# Side-chain replacements in a minibinder against a DUF7609 domain-containing protein

The target is a DUF7609 domain-containing protein from Casjensviridae.

Target sequence: MASASTNSSANTAQKTRKKPGSKAALKKHIANPRVRIVEKPRLIFLPGSLNDQLSKLDIGESHARCQRIPLDNGNIAAINNEAQKYFKQQNSILSGGIAKVRGVAEHKSKRFKMERGTYMSASNDAMFAFLTVTRME

Starting binder sequence: SEELRRLKRKLRDHLRRTGDLNRFSVRWAGYRFPFDFIPGNTLRETVETSAHIIERVLRRLAQ

This is the structural model for those sequences.
């Protein structure tokens, strides 16, 4: 078991253990380890990571990812292939993120819906391939 | 529609103020919408695409 974190330092500790006891002299220096072992908020996922972002969605909120695919002249197969590559890659990443979030007890009851789509505005020479992950429960 | 125009204006103003066309979050209709775009979009493209995505998600939520 290790201490959750150290005092007065900007340490981000995850799932750390409590610190052991102390010794007289060094403890006086560390004794300001009255550093109480602060029970930090449980940081299960790296802040800013995909898993962190998904874990923070409220019901109805949606995380979206998008890639611009230029519409090269006449090569529809290449355009579709690039979109399918993006969808396959992101589906794997997002499904993995959802599974990791739901694997944590605090988030086990959450349910997410992943959807994909494309968008092309009349003024663009590009197609946008996107995926959304929406928290449903 | 008028609501879509308001959403696009809000997105445009937000993106101009923050300057990040790739990672941003906007609140609309009581929901937060975080986006992660691969770089390469113009401001107009980002506004139009993100507005489309928000509208689609909200339509889906309304069934």
């Amino acid at each position: 078991m290790a201490s959750a974190s150290t005092n007065s330092s900007a340490n981000t500790a995850q799932k750390t253990r409590k610190k052991p006891g102390s010794k007289a002299a060094l403890k006086k220096h560390i004794a300001n380890p009255r550093v109480r072992i602060v029970e930090k908020p449980r940081l299960i996922f790296l802040p800013g990571s995909l898993n962190d972002q998904l874990s923070k969605l409220d019901i109805g909120e949606s995380h979206a990812r998008c890639q611009r695919i230029p519409l090269d002249n006449g090569n529809i197969a290449a355009i579709n292939n690039e979109a399918q590559k993006y969808f396959k890659q992101q589906n794997s990443i997002l499904s993995g993120g959802i599974a990791k979030v739901r694997g944590v007890a605090e988030h086990k009851s959450k349910r997410f819906k992943m959807e994909r789509g494309t968008y092309m505005s009349a003024s663009n020479d590009a197609m946008f391939a996107f995926l959304t992950v929406t928290r449903m429960e | 529609s008028e609501e879509l125009r308001r959403l696009k204006r809000k997105l445009r103003d937000h993106l101009r103020r923050t300057g990040d066309l790739n990672r941003f979050s906007v609140r609309w209709a009581g929901y937060r919408f975080p986006f992660d775009f691969i770089p390469g979009n113009t401001l107009r493209e980002t506004v139009e695409t993100s507005a489309h995505i928000i509208e689609r998600v909200l339509r889906r939520l309304a069934q």

All structures here are computed models of the binder with its target, and all binding outcomes are predictions drawn from them, not measurements.

## The second strand and second helix

The first mutant combines F37→D in the binder's second strand with R44→L in its second helix, and the predicted effect is strongly negative. In the starting design, F37 rests against target C66, while R44 only grazes target S123. The mutant cannot be placed reliably on the target. Putting a charge at a hydrophobic contact is a plausible cause, but the two replacements are not separated.

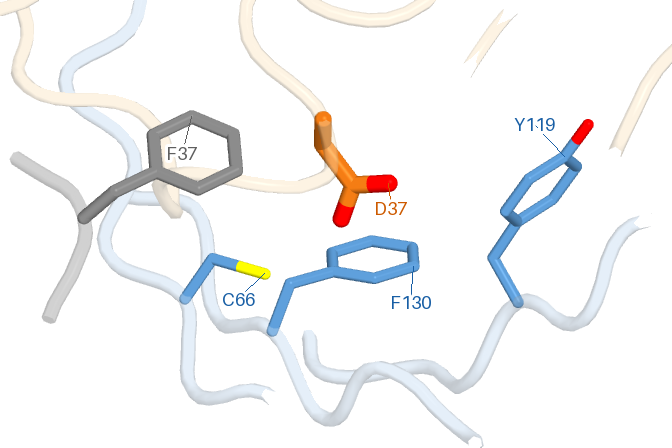
F37→D overlaid on the earlier pose near target C66, Y119 and F130, with the old side chain gray, the new one orange and target residues blue. These views use one predicted model apiece and draw its polar contacts as dashes; only those that persist from model to model count as bonds in the text.

Pairing Y31→T with F37→L, both in the second strand, has a strongly negative predicted effect. Binder Y31 originally lies against target G60 and E61, and F37 against target C66. With both rings replaced by smaller groups, no dependable binding mode emerges, perhaps because too much packing surface is removed.

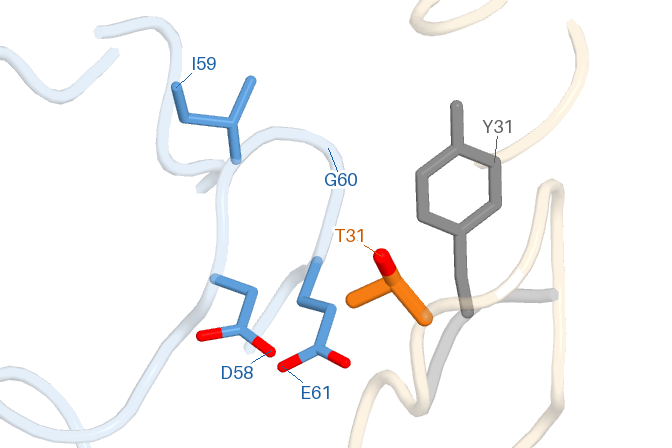
Y31→T overlaid on the earlier pose, beside target D58, I59, G60 and E61.

For R56→V in the second helix, the predicted effect is strongly negative. The binder's arginine donates a hydrogen bond to the backbone of target R116 and leans on target F130. Valine's short side chain cannot make that bond, which may explain why the mutant's position is uncertain.

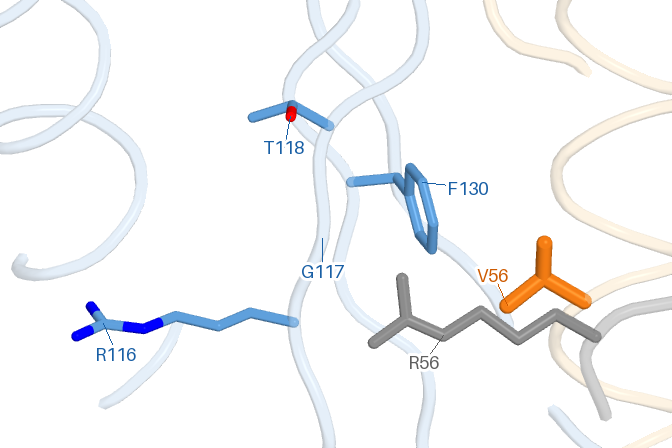
R56→V superimposed on the earlier pose, with target R116, G117, T118 and F130.

The strand replacement R32→Y and the helix replacement T49→M together give a large negative predicted effect. Binder R32 forms a salt bridge with target E61 and a hydrogen bond to the backbone of target K56, while binder T49 fits against target Y119 and F128. No trustworthy complex is obtained. Tyrosine lacks the charge and methionine may crowd the aromatic surface, so either could be responsible.

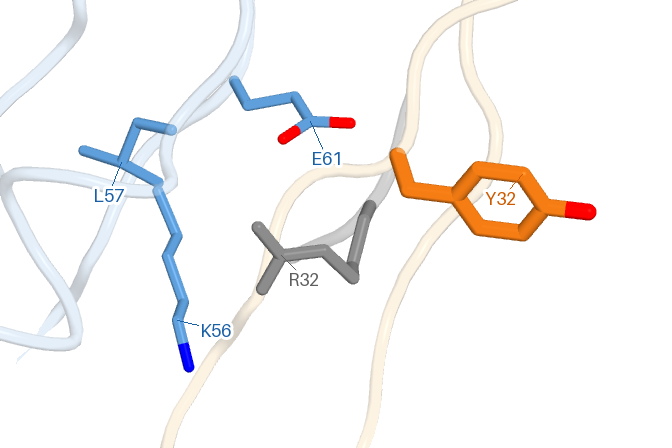
R32→Y in the earlier pose, near target K56, L57 and E61.

With F37→Y alone, the predicted effect is strongly negative. The binder ring that meets target C66 gains only a hydroxyl, yet the model no longer settles on a binding mode. The site may have little room for an added polar group.

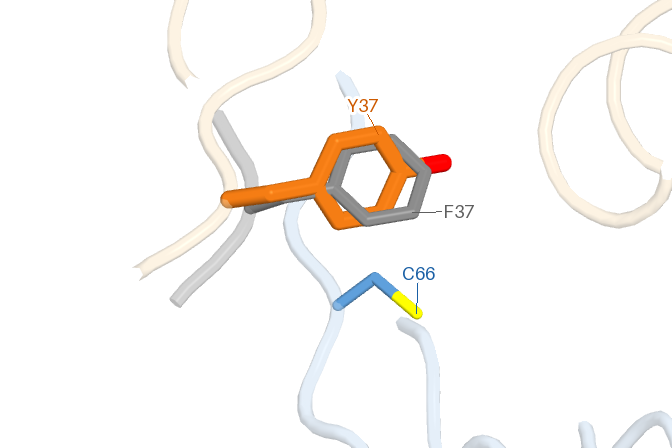
F37→Y overlaid on the earlier pose, next to target C66.

Near the end of the second helix, R60→P has a strongly negative predicted effect. Binder R60 forms a salt bridge with target E115, although it also lies near the like charge of target K113. The mutant has no reliable placement. Proline removes the charge and tends to disrupt helices, and both may matter.

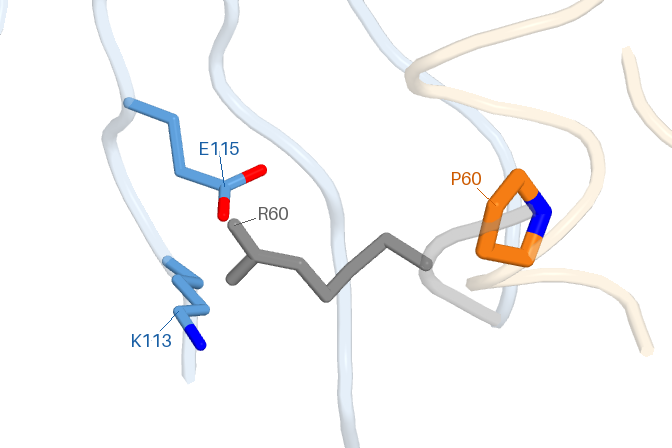
R60→P superimposed on the earlier pose, with target K113 and E115.

At the next binder position, the predicted effect of L61→S is negative. Leucine nestles against target G60 and M136, whereas serine keeps no consistent contact. Binder D36 gains packing against target R65, but this apparently does not make up for the lost hydrophobic contact.

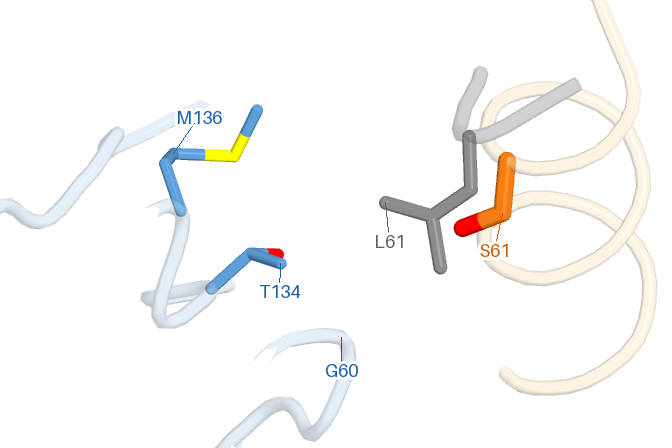
L61→S beside target G60, T134 and M136.

Combining V57→I and R60→Y in the same helix produces a large negative predicted effect. Binder V57 sits against target S62 and T132, and binder R60 pairs with target E115. The mutant's binding mode is unresolved. Isoleucine may overfill a snug site and tyrosine cannot preserve the salt bridge, but their separate costs are unknown.

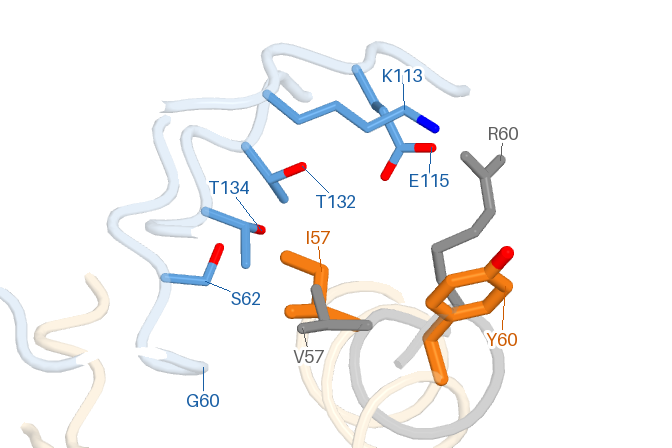
V57→I and R60→Y in the earlier pose, near target S62, K113, E115 and T132.

## The second strand, adjoining loop and helix face

When F37→L is made by itself, the predicted effect is strongly negative. Without the phenylalanine against target C66, the binder again finds no dependable placement, so this replacement is damaging even without Y31→T. Since leucine is also hydrophobic, the site seems to favor the size and flat shape of an unsubstituted ring.

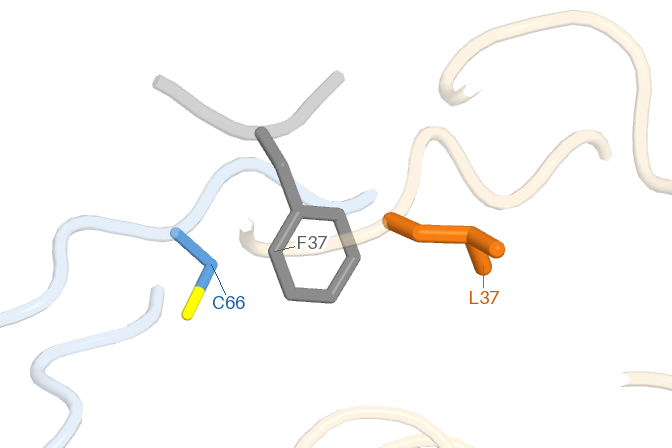
F37→L overlaid on the earlier pose, beside target C66.

The strand replacement D36→S has a strongly negative predicted effect. Binder D36 pairs through its backbone with target A64 and C66, and its carboxylate forms a salt bridge with target R65. Serine could in principle keep the backbone bonds, so the lack of a credible complex suggests that the charge pair matters.

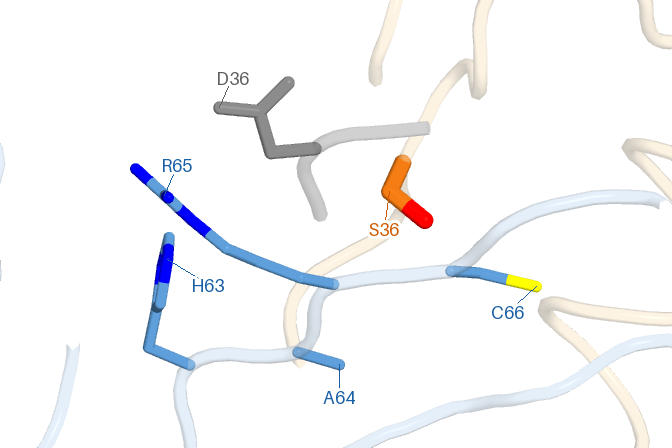
D36→S superimposed on the earlier pose, with target H63, A64, R65 and C66.

In the loop after the strand, I38→G has a strongly positive predicted effect. The binder's isoleucine packs against target Q67 and Y86 and makes a backbone hydrogen bond with target C66. Glycine keeps only the hydrogen bond, so the contacts alone do not explain the gain. Its flexibility may let the chain leave the strand with less strain. This mutant becomes the best design so far, and G38 is carried forward.

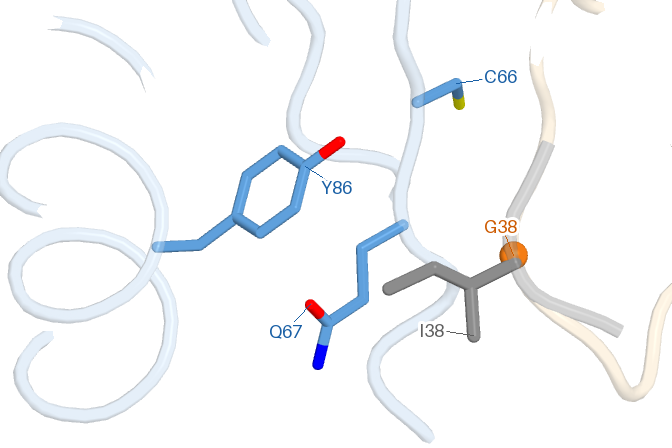
I38→G near target C66, Q67 and Y86.

On this new background, the predicted effect of R60→A is negative. The binder loses its salt bridge to target E115, which alanine scarcely reaches. Because alanine suits helices well, the result points to a contribution from the arginine side chain itself, consistent with the proline and tyrosine mutants.

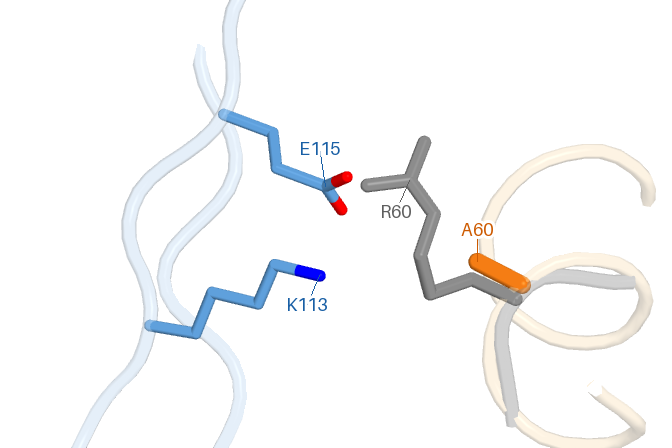
R60→A with target K113 and E115.

Two helix replacements, E48→M and R56→V, together have a strongly negative predicted effect. In the best design so far, binder E48 lies against target Y119, which methionine only brushes. Valine loses the arginine's contacts with target R116 and F130. Elsewhere, binder P34 gains a backbone hydrogen bond to target H63, while binder G38 loses its bond to target C66. The earlier result for R56→V makes it a likely contributor, leaving the role of E48→M uncertain.

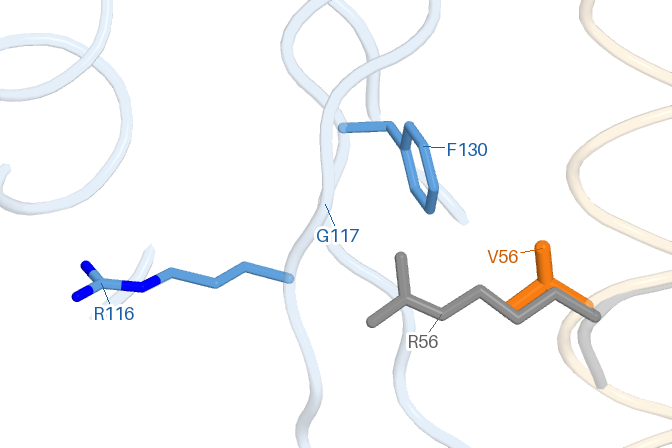
R56→V beside target R116, G117 and F130.

For the loop pair G38→F and N41→W, the predicted effect is strongly negative. Binder F38 retains the backbone bond to target C66. Whereas N41 hardly reaches target R68 and F128, tryptophan presses against both, as well as target C66 and Q67. However, binder D36 loses its backbone bond to target C66, suggesting that the added bulk disturbs strand pairing.

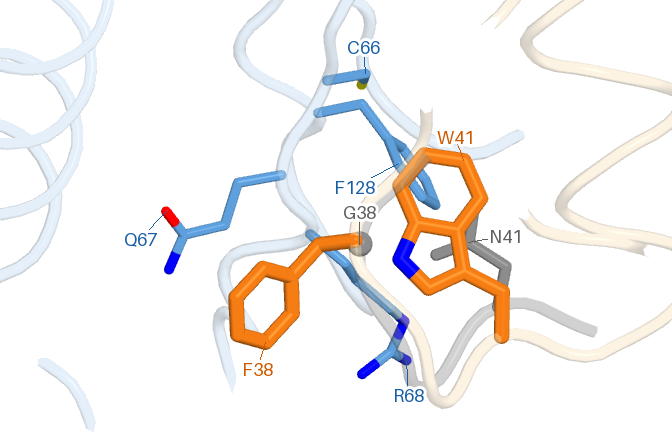
G38→F and N41→W near target C66, Q67, R68 and F128.

A large negative predicted effect follows from F35→Q in the second strand. The binder's phenylalanine covers target A64, and the glutamine mutant cannot be positioned with confidence. A polar amide is probably a poor partner for this small nonpolar patch.

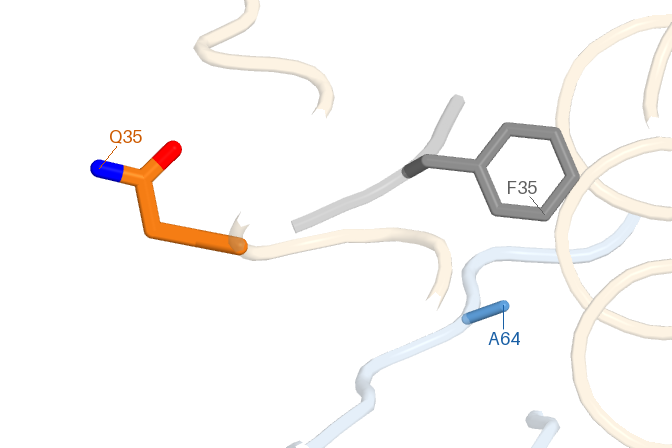
F35→Q overlaid on the earlier pose, next to target A64.

With P34→V in the strand and N41→P in the loop, the predicted effect is positive. Binder P34 touches target L57, S62 and H63 and has a backbone bond to target A64. Valine keeps that bond and the H63 contact, and adds a backbone bond to target S62, as its amide hydrogen allows. Binder P41 packs against target R68 and F128, which asparagine only skimmed.

Binder R32 also gains a backbone bond to target S62, and binder R27 a salt bridge with target E61, while binder V57 loses contact with target S62. Fuller strand pairing and a better seated loop may both help, but neither replacement is tested alone. Both are carried forward in the best design so far.

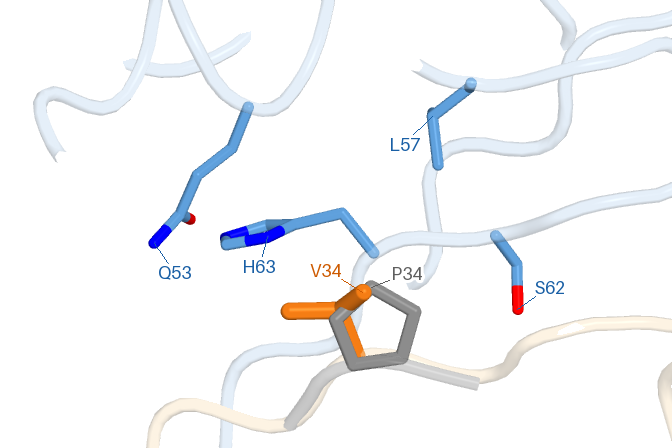
P34→V with target Q53, L57, S62 and H63.

Making G40→E in the loop and E45→Y in the second helix gives a strongly negative predicted effect. Binder G40 makes only glancing contact with target R68. Binder E45 forms a salt bridge with that arginine and rests on target F128, though close to the like charge of target D125. The mutant yields no reliable complex, possibly through loss of the salt bridge, reduced loop flexibility or both.

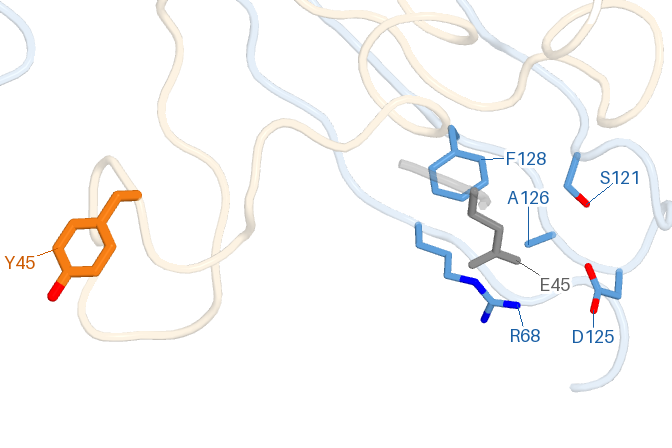
E45→Y superimposed on the earlier pose, near target R68, D125 and F128.

## The whole interface

The best design overall carries P34→V, I38→G and N41→P. Their combined predicted effect relative to the start is strongly positive, and the interface is modeled with confidence.

Final binder sequence: SEELRRLKRKLRDHLRRTGDLNRFSVRWAGYRFVFDFGPGPTLRETVETSAHIIERVLRRLAQ

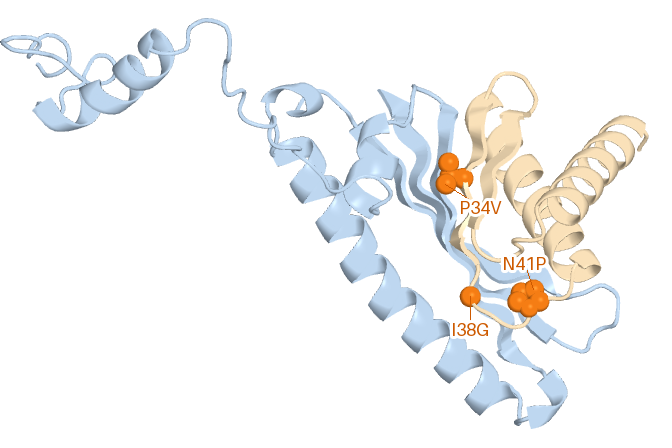
The final complex, with the target pale blue, the binder pale orange and side chains that differ from the start as orange spheres.

The predictions favor a binder whose backbone at positions 32, 34, 36 and 38 pairs with target S62, A64 and C66. Along this stretch they favor phenylalanine at binder positions 35 and 37, aspartate at 36 facing target R65, and glycine at 38. Valine at 34 and proline at 41 are favored as a pair.

On the binder's helix, the predictions favor R56 reaching the backbone of target R116, R60 pairing with target E115, and hydrophobic L61 against target M136. Binder Y31 and R32 near target E61, E45 opposite target R68, and the compact T49 and V57 also appear worth keeping, although they are changed only in double mutants.

The changes to avoid, on these predictions, are replacing either strand phenylalanine with a polar or smaller residue, removing the charged partners of target R65 and E115, shortening binder R56 or L61, and placing large aromatic groups at both loop positions 38 and 41.